# Antibody variants against a Peregrinibacteria CYTH domain protein

The target is a CYTH domain-containing protein from Candidatus Peregrinibacteria.

Target sequence: MQEKEVKFLEINPSDMIEKLEKLGAQKTFEGEIVAAYFDRQRKLAKRGITLRLRKKGEQVELASKERSKNKHVKICEEDEVTVNDFETMKKILEKLDLTQYRKITKHRISYLLDSVHFEIDQIPTLPPFLEIEAPTIALIRNEAQKLGLRMKDAKAWSTQDVIEYYTKK

Starting antibody Fv, numbered sequentially along each chain: VH: EVKLVESGGGLVKPGGSLKLSCAASGFSDTDDHMSWVRQTADKRLEWVASINDQDLKLYSGSVKGRFTISRDIARNILYLQMSSLRSEDTAMYYCARGSEEIFGLEYWGQGTLVTVSA VL: DVVVTQTPLSLPVSLGDQASISCRSSQSDPKGSLLQLVEWYLQKPGQSPKLLIYKVSNRYSGVPDRFSGSGSGTDFTLKISRVEAEDLGVYYCFQWQFQTATFGGGTKLEIK

Predicted complex (target, then binder):
Amino acid sequence: MQEKEVKFLEINPSDMIEKLEKLGAQKTFEGEIVAAYFDRQRKLAKRGITLRLRKKGEQVELASKERSKNKHVKICEEDEVTVNDFETMKKILEKLDLTQYRKITKHRISYLLDSVHFEIDQIPTLPPFLEIEAPTIALIRNEAQKLGLRMKDAKAWSTQDVIEYYTKK
Amino acid sequence: EVKLVESGGGLVKPGGSLKLSCAASGFSDTDDHMSWVRQTADKRLEWVASINDQDLKLYSGSVKGRFTISRDIARNILYLQMSSLRSEDTAMYYCARGSEEIFGLEYWGQGTLVTVSA
Amino acid sequence: DVVVTQTPLSLPVSLGDQASISCRSSQSDPKGSLLQLVEWYLQKPGQSPKLLIYKVSNRYSGVPDRFSGSGSGTDFTLKISRVEAEDLGVYYCFQWQFQTATFGGGTKLEIK
Repeated sequence: MQEKEVKFLEINPSDMIEKLEKLGAQKTFEGEIVAAYFDRQRKLAKRGITLRLRKKGEQVELASKERSKNKHVKICEEDEVTVNDFETMKKILEKLDLTQYRKITKHRISYLLDSVHFEIDQIPTLPPFLEIEAPTIALIRNEAQKLGLRMKDAKAWSTQDVIEYYTKK
Repeated sequence: EVKLVESGGGLVKPGGSLKLSCAASGFSDTDDHMSWVRQTADKRLEWVASINDQDLKLYSGSVKGRFTISRDIARNILYLQMSSLRSEDTAMYYCARGSEEIFGLEYWGQGTLVTVSA
Repeated sequence: DVVVTQTPLSLPVSLGDQASISCRSSQSDPKGSLLQLVEWYLQKPGQSPKLLIYKVSNRYSGVPDRFSGSGSGTDFTLKISRVEAEDLGVYYCFQWQFQTATFGGGTKLEIK
């Protein structure tokens, strides 16, 4: 199942929280996200592999994502495991010659309504933004409209793209 | 042991230029953010400029367009290129550094004095 | 432009007293902000400033628990539950409002 995701920049978190709760969305997380990305001289990137160590509140996750080279279908395979300690796992990765090439820290509040995920994110010194993730673009459009958001303002961006937008602005 | 050492301060005439340096040692992380903060004779602190690990450069309104923050990652040196200096730029200039997680200015140098006078 | 007002400017105390310092911004943007980047620093004579509190209420490593930070919106407070001689100096609040940052004017904590 392919998930679709868009971002809406420069939202007001208090207004968004009120609207989501009024729609009956359920808060599923609030806390700090620290995501560190590791590679060995870009060797993983050349194979279409991303290695991420992420602390989500008290939970630490080690994940790899691999793009499939199936000529008929593009598939991303993800393997994920929880680990006990972020800094210890980071040291283990570094001893394996995997070096951190990216680190993203943000505060997140997560909501769920049916099959639609909403993430209210803020990176230090940047304006807050909203992510909407759903199985279809039609679902995203429907929920964005209920929140008073215009699809013409939607960005099909990664969090790194958001950072780069403000860095160059 | 972590240490920040500023240099490059001195006496300069209005309209002149000066380049400050801050040598960082003992830091294992390269993803920290760094800042210049100045203190005037009346002890007020003023944030001047900051740069993060993604090269996001931020400037106070009072220095934007006149000062340029930059860094040499390999040598672990932070710079502040100052131009079009004014008497109100006279201050002790501090270099400061912090992690992304805390985001506060955890480490400070001892400062370098810049005097802008005719 | 954001103005950050720190009060009082001078705070004479006796050792063992409770001290309270206020930091208020004239803010237009951080209302409803998810992340509040408000910090407190202490500068003792002849020294560089030292971080005490970050993100409103978190004590930095090595800071005694008699220091506490609180607040939200435009109003923030630093409290010292029992002032000791080593706490004397000038206190500064520092606030990020997206891509700009502003120090308060300072509060001198001194003996009566």

All structures and binding effects described here are computed, and none is measured.

## CDR-H2 and CDR-L2

The first variant combines heavy-chain p.Leu58Phe with light-chain p.Lys55Tyr, and predicted affinity falls far below that of the starting design. Heavy-chain Leu58 normally rests against target Thr125, while light-chain Lys55 forms a salt bridge with target Glu32. The variant cannot be placed reliably on the target, so its contacts are unknown. Added bulk or lost charge could be responsible, and the starting design remains the current lead.

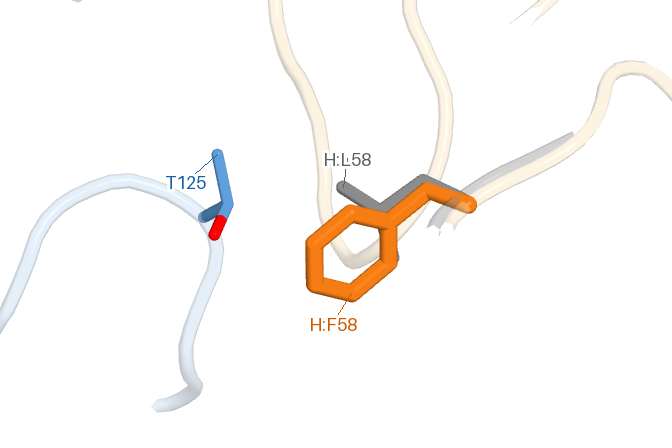
Heavy-chain p.Leu58Phe near target Thr125, overlaid on the starting pose, with the old side chain gray, the new one orange and target residues blue. In every panel, a dashed line is a polar contact in that particular model; the text follows the consensus of the predictions, so the two can differ.

## The light-chain loops and target residues 122 to 128

With light-chain p.Gly32Ser and p.Phe98Leu, predicted affinity increases. Light-chain position 32 only grazes the target near Pro13, before and after. Light-chain Phe98 lies against target Leu126, Pro127 and Pro128, whereas the smaller leucine makes only light contact with this loop. Meanwhile, heavy-chain Leu56 reaches target Leu126 and Tyr166, and light-chain Gln99 gains a backbone-to-backbone hydrogen bond with target Thr125. Removing the ring may let its neighbors settle closer, though neither mutation is tested alone. Both enter the current lead.

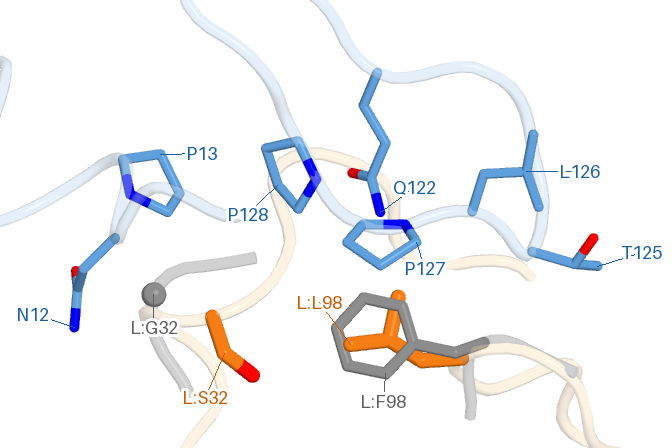
Light-chain p.Phe98Leu and p.Gly32Ser with target Asn12, Pro13, Gln122 and Thr125 to Pro128.

Light-chain p.Leu34Met with p.Leu98Gly leaves predicted affinity about the same. Light-chain Leu34 occupies a largely hydrophobic pocket formed by target Pro13, His107, Ile109, Ile120 and Gln122. Methionine fills it too and reaches target Asp121, but loses the backbone hydrogen bond to target Gln122. Light-chain Gly98 hardly meets the target, suggesting that a large side chain is dispensable there. Neither mutation is kept.

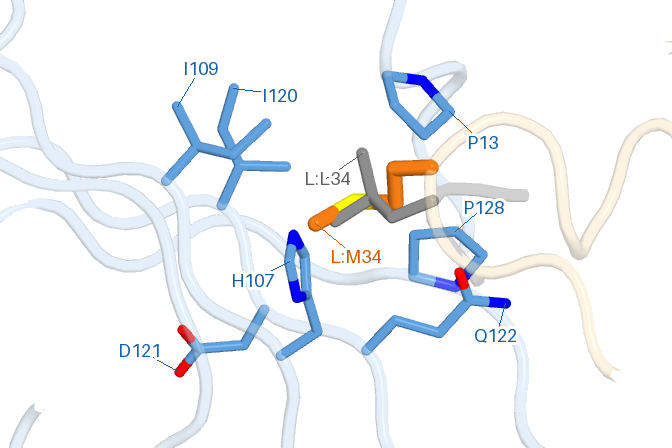
Light-chain p.Leu34Met among target Pro13, His107, Ile109 and Ile120 to Gln122.

## The heavy chain near target Gln160

Predicted affinity decreases with heavy-chain p.Gln54Leu and p.Glu100Asp. Heavy-chain Gln54 hydrogen-bonds to target Gln160 and leans on target Ile163. Leucine keeps the latter contact and adds target Arg102, but has no polar group for the bond. Heavy-chain Asp100 sits more snugly on target Thr105 than glutamate does. The missing hydrogen bond is a plausible cost, although the two mutations cannot be separated. The current lead stands.

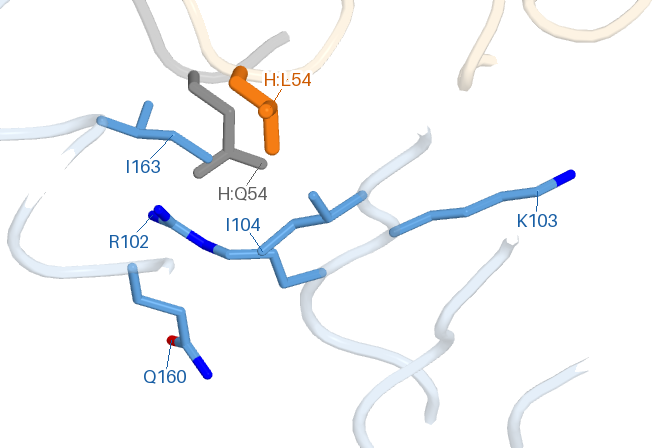
Heavy-chain p.Gln54Leu with target Arg102 to Ile104, Gln160 and Ile163.

## CDR-L1 and target Ser14

For light-chain p.Lys31Gly plus p.Leu34Ile, predicted affinity is higher. Light-chain Lys31 simply rests on target Ser14, whereas glycine hydrogen-bonds to it through the backbone. Glycine can adopt backbone angles that other residues find difficult, which may permit this approach. Light-chain Ile34 preserves leucine's pocket contacts and the backbone bond to target Gln122, and adds target Asp121. The pair is carried forward.

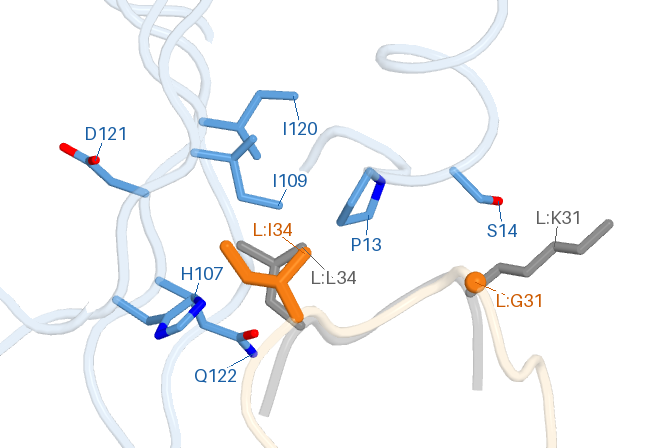
Light-chain p.Leu34Ile and p.Lys31Gly with target Pro13, Ser14, His107, Ile109 and Ile120 to Gln122.

## CDR-H1 and CDR-L3

Heavy-chain p.Asp31Gln and light-chain p.Gln99Arg together increase predicted affinity. Heavy-chain Asp31 forms a salt bridge with target Lys103. The longer, neutral glutamine lies along target Gln100, Arg102 and Lys103 and hydrogen-bonds to Gln100, while heavy-chain Asp29 takes over the salt bridge. Light-chain Arg99 retains the backbone bond with target Thr125 and also reaches the backbone of target Tyr166. Either new hydrogen bond could contribute, and both mutations join the current lead.

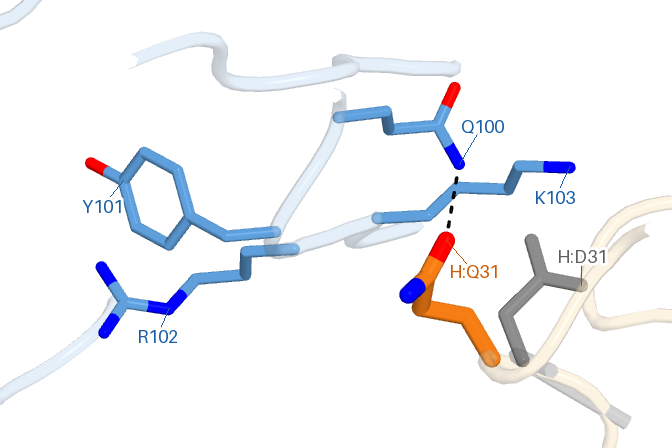
Heavy-chain p.Asp31Gln beside target Gln100 to Lys103.

## Around target His107 and Gln122

Predicted affinity decreases sharply when heavy-chain p.Leu56Thr accompanies light-chain p.Leu35Ala. Heavy-chain position 56 trades nonpolar contact with target Leu126 for a hydrogen bond to target Thr167. Light-chain Leu35 spans target His107, Gln122 and Pro124, with a backbone bond to Gln122, but alanine reaches only His107. Heavy-chain Glu101 also loses its hold on target Val34 and Lys103. Shrinking both leucines probably loosens the fit, and the variant is dropped.

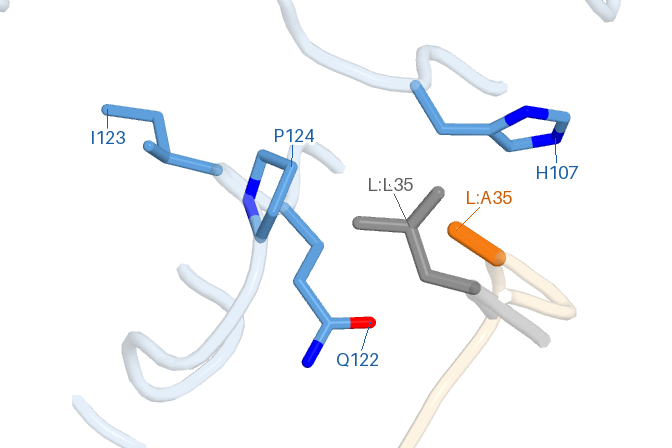
Light-chain p.Leu35Ala with target His107 and Gln122 to Pro124.

Light-chain p.Ile34Val and p.Leu98Val make little difference to predicted affinity. Light-chain Val34 no longer packs against target Ile120, Asp121 or Gln122, yet keeps Pro13, His107, Ile109 and the backbone bond. At light-chain position 98, valine covers target Leu126 and Pro127 just as leucine does in the current lead. Both sites seem to tolerate a slightly smaller aliphatic residue, but neither mutation is adopted.

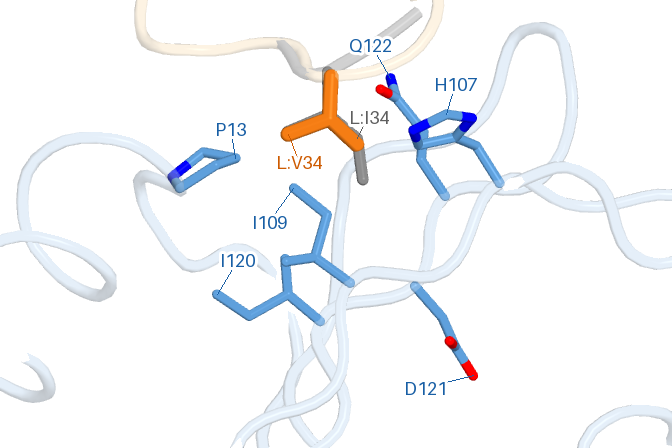
Light-chain p.Ile34Val facing target Pro13, His107, Ile109 and Ile120 to Gln122.

## Target Arg102 and Pro128

With heavy-chain p.Gln54Glu and light-chain p.Leu98Phe, predicted affinity is lower. Heavy-chain Glu54 keeps the contacts with target Gln160 and Ile163 and adds a salt bridge to target Arg102. Light-chain Phe98 regains target Pro128, while light-chain Gly31 loses some bonding to target Ser14. These mostly favorable-looking changes do not explain the decrease, although it agrees with the earlier gain when Phe98 is replaced. The current lead is retained.

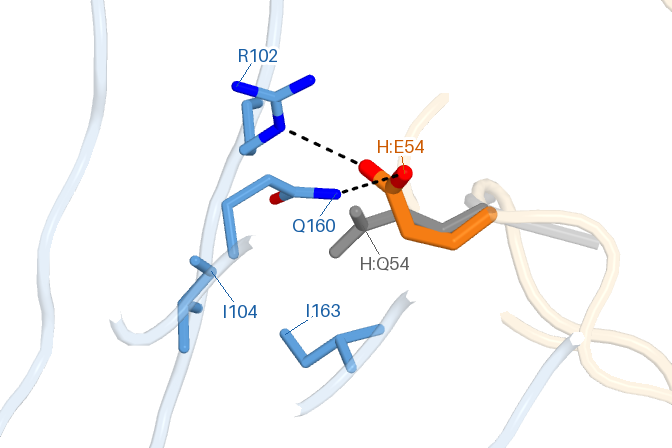
Heavy-chain p.Gln54Glu with target Arg102, Ile104, Gln160 and Ile163.

## The target Ile109 pocket and its neighbors

Combining light-chain p.Ile34Ser with p.Leu37Arg gives a large decrease in predicted affinity. No dependable pose emerges, so any explanation rests on the old contacts. Serine is small and polar for the pocket that light-chain Ile34 fills, and arginine puts a charge where light-chain Leu37 meets target Pro124. Either could disrupt binding, and both are discarded.

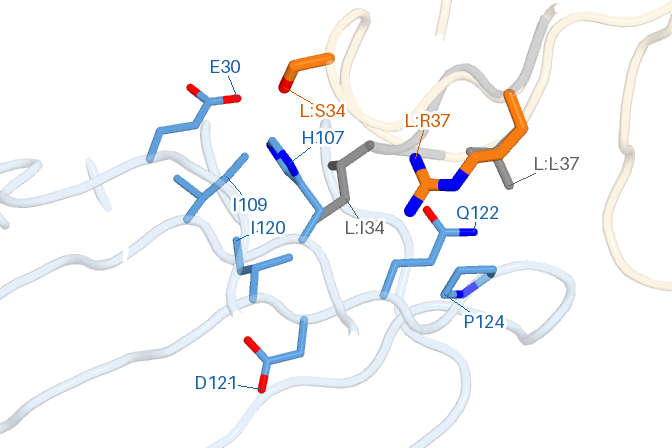
Light-chain p.Ile34Ser and p.Leu37Arg overlaid on the current lead's pose, with target His107, Ile109, Ile120 to Gln122 and Pro124.

Heavy-chain p.Glu101Leu with light-chain p.Ile34Glu makes predicted affinity much lower. Heavy-chain Leu101 gives up target Val34 and the Lys103 salt bridge, touching target Glu32 instead. Light-chain Glu34 loses the pocket contacts and ends up near target Glu30, where like charges probably repel. Hydrogen bonds from CDR-L1 to target Asn12 and Ser14 are lost too. The current lead stays.

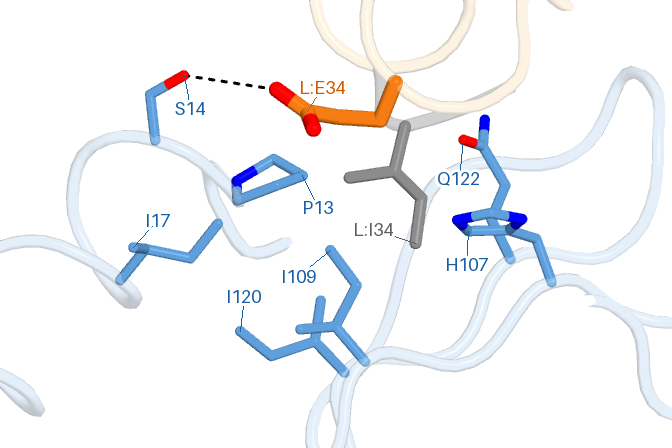
Light-chain p.Ile34Glu near target Pro13, Ser14, Ile17, His107, Ile109, Ile120 and Gln122.

For heavy-chain p.Glu101Tyr and light-chain p.Ile34Trp, predicted affinity decreases steeply. Heavy-chain Tyr101 lies on target Glu32 and Val34, with no bond to Lys103. Light-chain Trp34 keeps most pocket contacts, but its backbone bond to target Gln122 disappears, as do the loop's bonds to target Asn12 and Ser14. The bulky ring may push CDR-L1 out of position, so hydrophobicity alone seems insufficient. The variant is set aside.

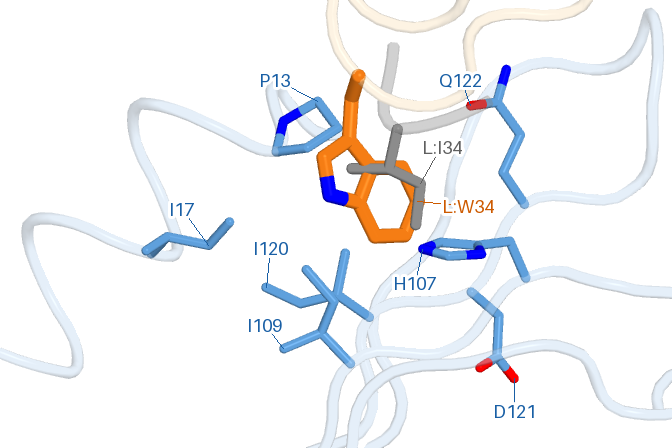
Light-chain p.Ile34Trp among target Pro13, Ile17, His107, Ile109 and Ile120 to Gln122.

Predicted affinity is lower with heavy-chain p.Glu101Lys and light-chain p.Ile34His. Heavy-chain Lys101 cannot pair with the positive target Lys103 and only brushes target Glu32. Light-chain His34 contacts just target Ile17 and Ile109. Light-chain Gly31 now bonds to target Gln122 in place of Ser14, suggesting that the loop shifts around the polar ring. Neither mutation is kept.

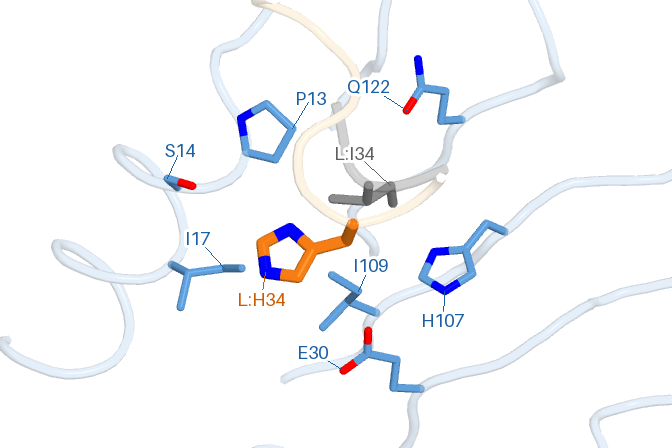
Light-chain p.Ile34His with target Pro13, Ser14, Ile17, Glu30, His107, Ile109 and Gln122.

Heavy-chain p.Glu100Ile paired with light-chain p.Ile34Leu leaves predicted affinity essentially unchanged. Heavy-chain position 100 exchanges a backbone hydrogen bond to target Thr105 for packing along target Lys103, Ile104 and Thr105. Light-chain Leu34 reproduces all of isoleucine's contacts, hinting that the earlier gain owes more to light-chain Gly31 than to Ile34. The current lead holds.

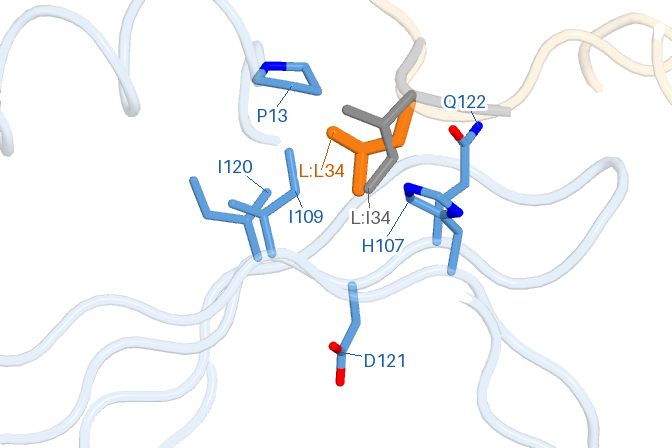
Light-chain p.Ile34Leu against target Pro13, His107, Ile109 and Ile120 to Gln122.

With heavy-chain p.Asp55Glu and light-chain p.Leu35Phe, predicted affinity holds roughly steady. Either acid at heavy-chain position 55 only skims target Thr167. Light-chain Phe35 loses the backbone bond to target Gln122 but still covers target His107, Gln122 and Pro124. Set beside the alanine variant, this suggests that covering the surface matters more than that bond. The pair is not carried forward.

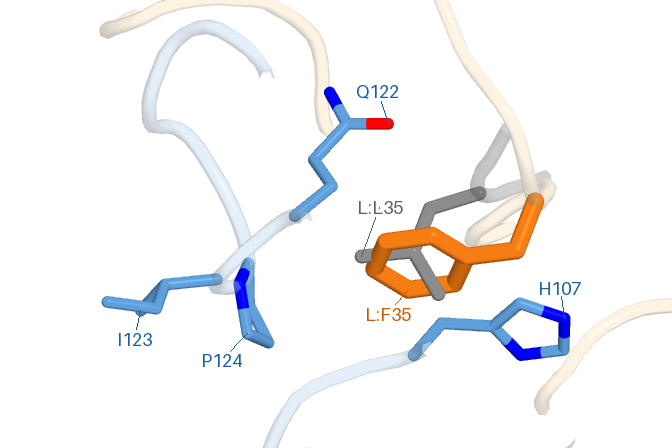
Light-chain p.Leu35Phe over target His107 and Gln122 to Pro124.

## CDR-H3 and target Lys103

Predicted affinity is about the same for heavy-chain p.Glu100Tyr with p.Glu101Asn. Heavy-chain Tyr100 lies against target Lys103 and Thr105, giving up the backbone bond. Heavy-chain Asn101 loses target Val34 and replaces the Lys103 salt bridge with a neutral hydrogen bond. That salt bridge therefore appears replaceable, at least alongside tyrosine, which points toward light-chain position 34 as a cause of the losses when it changes together with heavy-chain Glu101. The current lead remains.

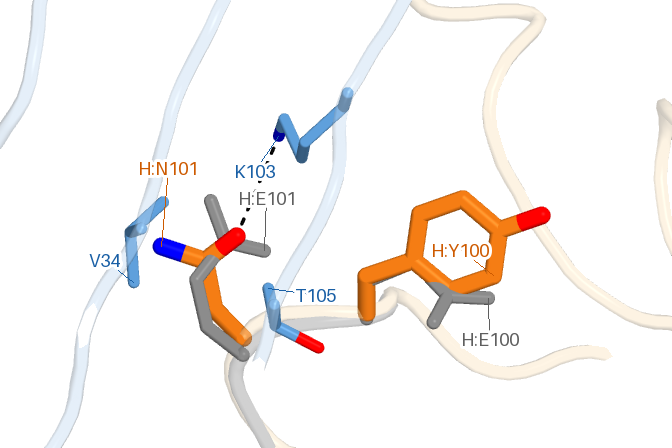
Heavy-chain p.Glu101Asn and p.Glu100Tyr with target Val34, Lys103 and Thr105.

## CDR-L3 and target Tyr166

Light-chain p.Leu98Tyr plus p.Arg99Asp decreases predicted affinity. Light-chain Tyr98 keeps target Leu126 and Pro127, adding packing and a backbone bond with target Thr125. Light-chain Asp99, however, loses arginine's bonds to target Thr125 and Tyr166, and a short carboxylate cannot normally donate a hydrogen bond to a backbone carbonyl. The heavy-chain Asp29 salt bridge disappears as well. The lost arginine, the added ring or both may be responsible, and neither mutation is adopted.

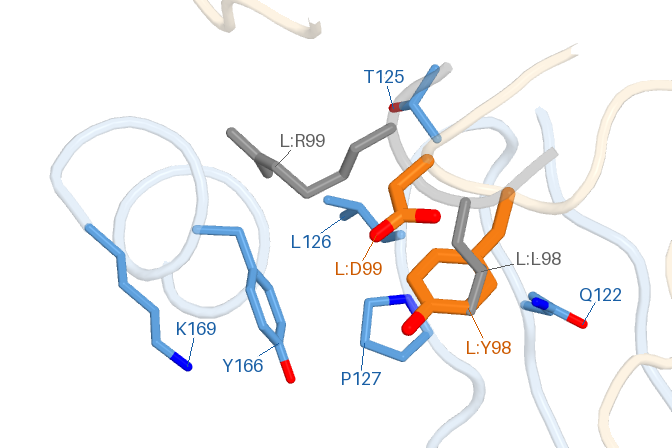
Light-chain p.Leu98Tyr and p.Arg99Asp with target Gln122, Thr125 to Pro127, Tyr166 and Lys169.

## The whole interface

The best design carries heavy-chain p.Asp31Gln and light-chain p.Lys31Gly, p.Gly32Ser, p.Leu34Ile, p.Phe98Leu and p.Gln99Arg. Its predicted affinity is far higher than at the start, and its interface is modelled with confidence.

Its sequence: VH: EVKLVESGGGLVKPGGSLKLSCAASGFSDTQDHMSWVRQTADKRLEWVASINDQDLKLYSGSVKGRFTISRDIARNILYLQMSSLRSEDTAMYYCARGSEEIFGLEYWGQGTLVTVSA VL: DVVVTQTPLSLPVSLGDQASISCRSSQSDPGSSILQLVEWYLQKPGQSPKLLIYKVSNRYSGVPDRFSGSGSGTDFTLKISRVEAEDLGVYYCFQWQLRTATFGGGTKLEIK

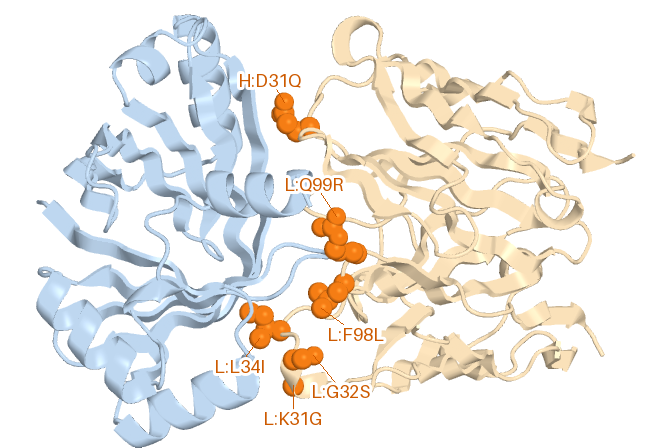
The whole complex, with the target pale blue, the binder pale orange and side chains that differ from the start as orange spheres.

## What this target wants from a binder

The predictions favor an aliphatic side chain at light-chain position 34, in the pocket lined by target Pro13, His107, Ile109 and Ile120. Isoleucine, leucine, valine and methionine all appear to fit. Next to it, they favor leucine or phenylalanine at light-chain position 35, and light-chain Gly31 bonding to target Ser14. Light-chain Leu37, Trp96 and Leu98 and heavy-chain Leu56, Leu58 and Phe103 provide nonpolar cover for target Pro124 to Pro127.

Around this core, the favored designs place heavy-chain Gln31 at target Gln100, heavy-chain Gln54 at target Gln160 and light-chain Arg99 at the target Tyr166 backbone. They keep light-chain Lys55 opposite target Glu32, and an acid or amide at heavy-chain position 101 for target Lys103.

Because mutations are tested in pairs, the cautions are inferences. The predictions argue against polar, charged or oversized residues at light-chain position 34, aromatic rings at light-chain position 98, and shrinking light-chain Leu35 together with heavy-chain Leu56. They also disfavor an added contact when it comes with the loss of the hydrogen bonds that hold CDR-L1 against target Ser14.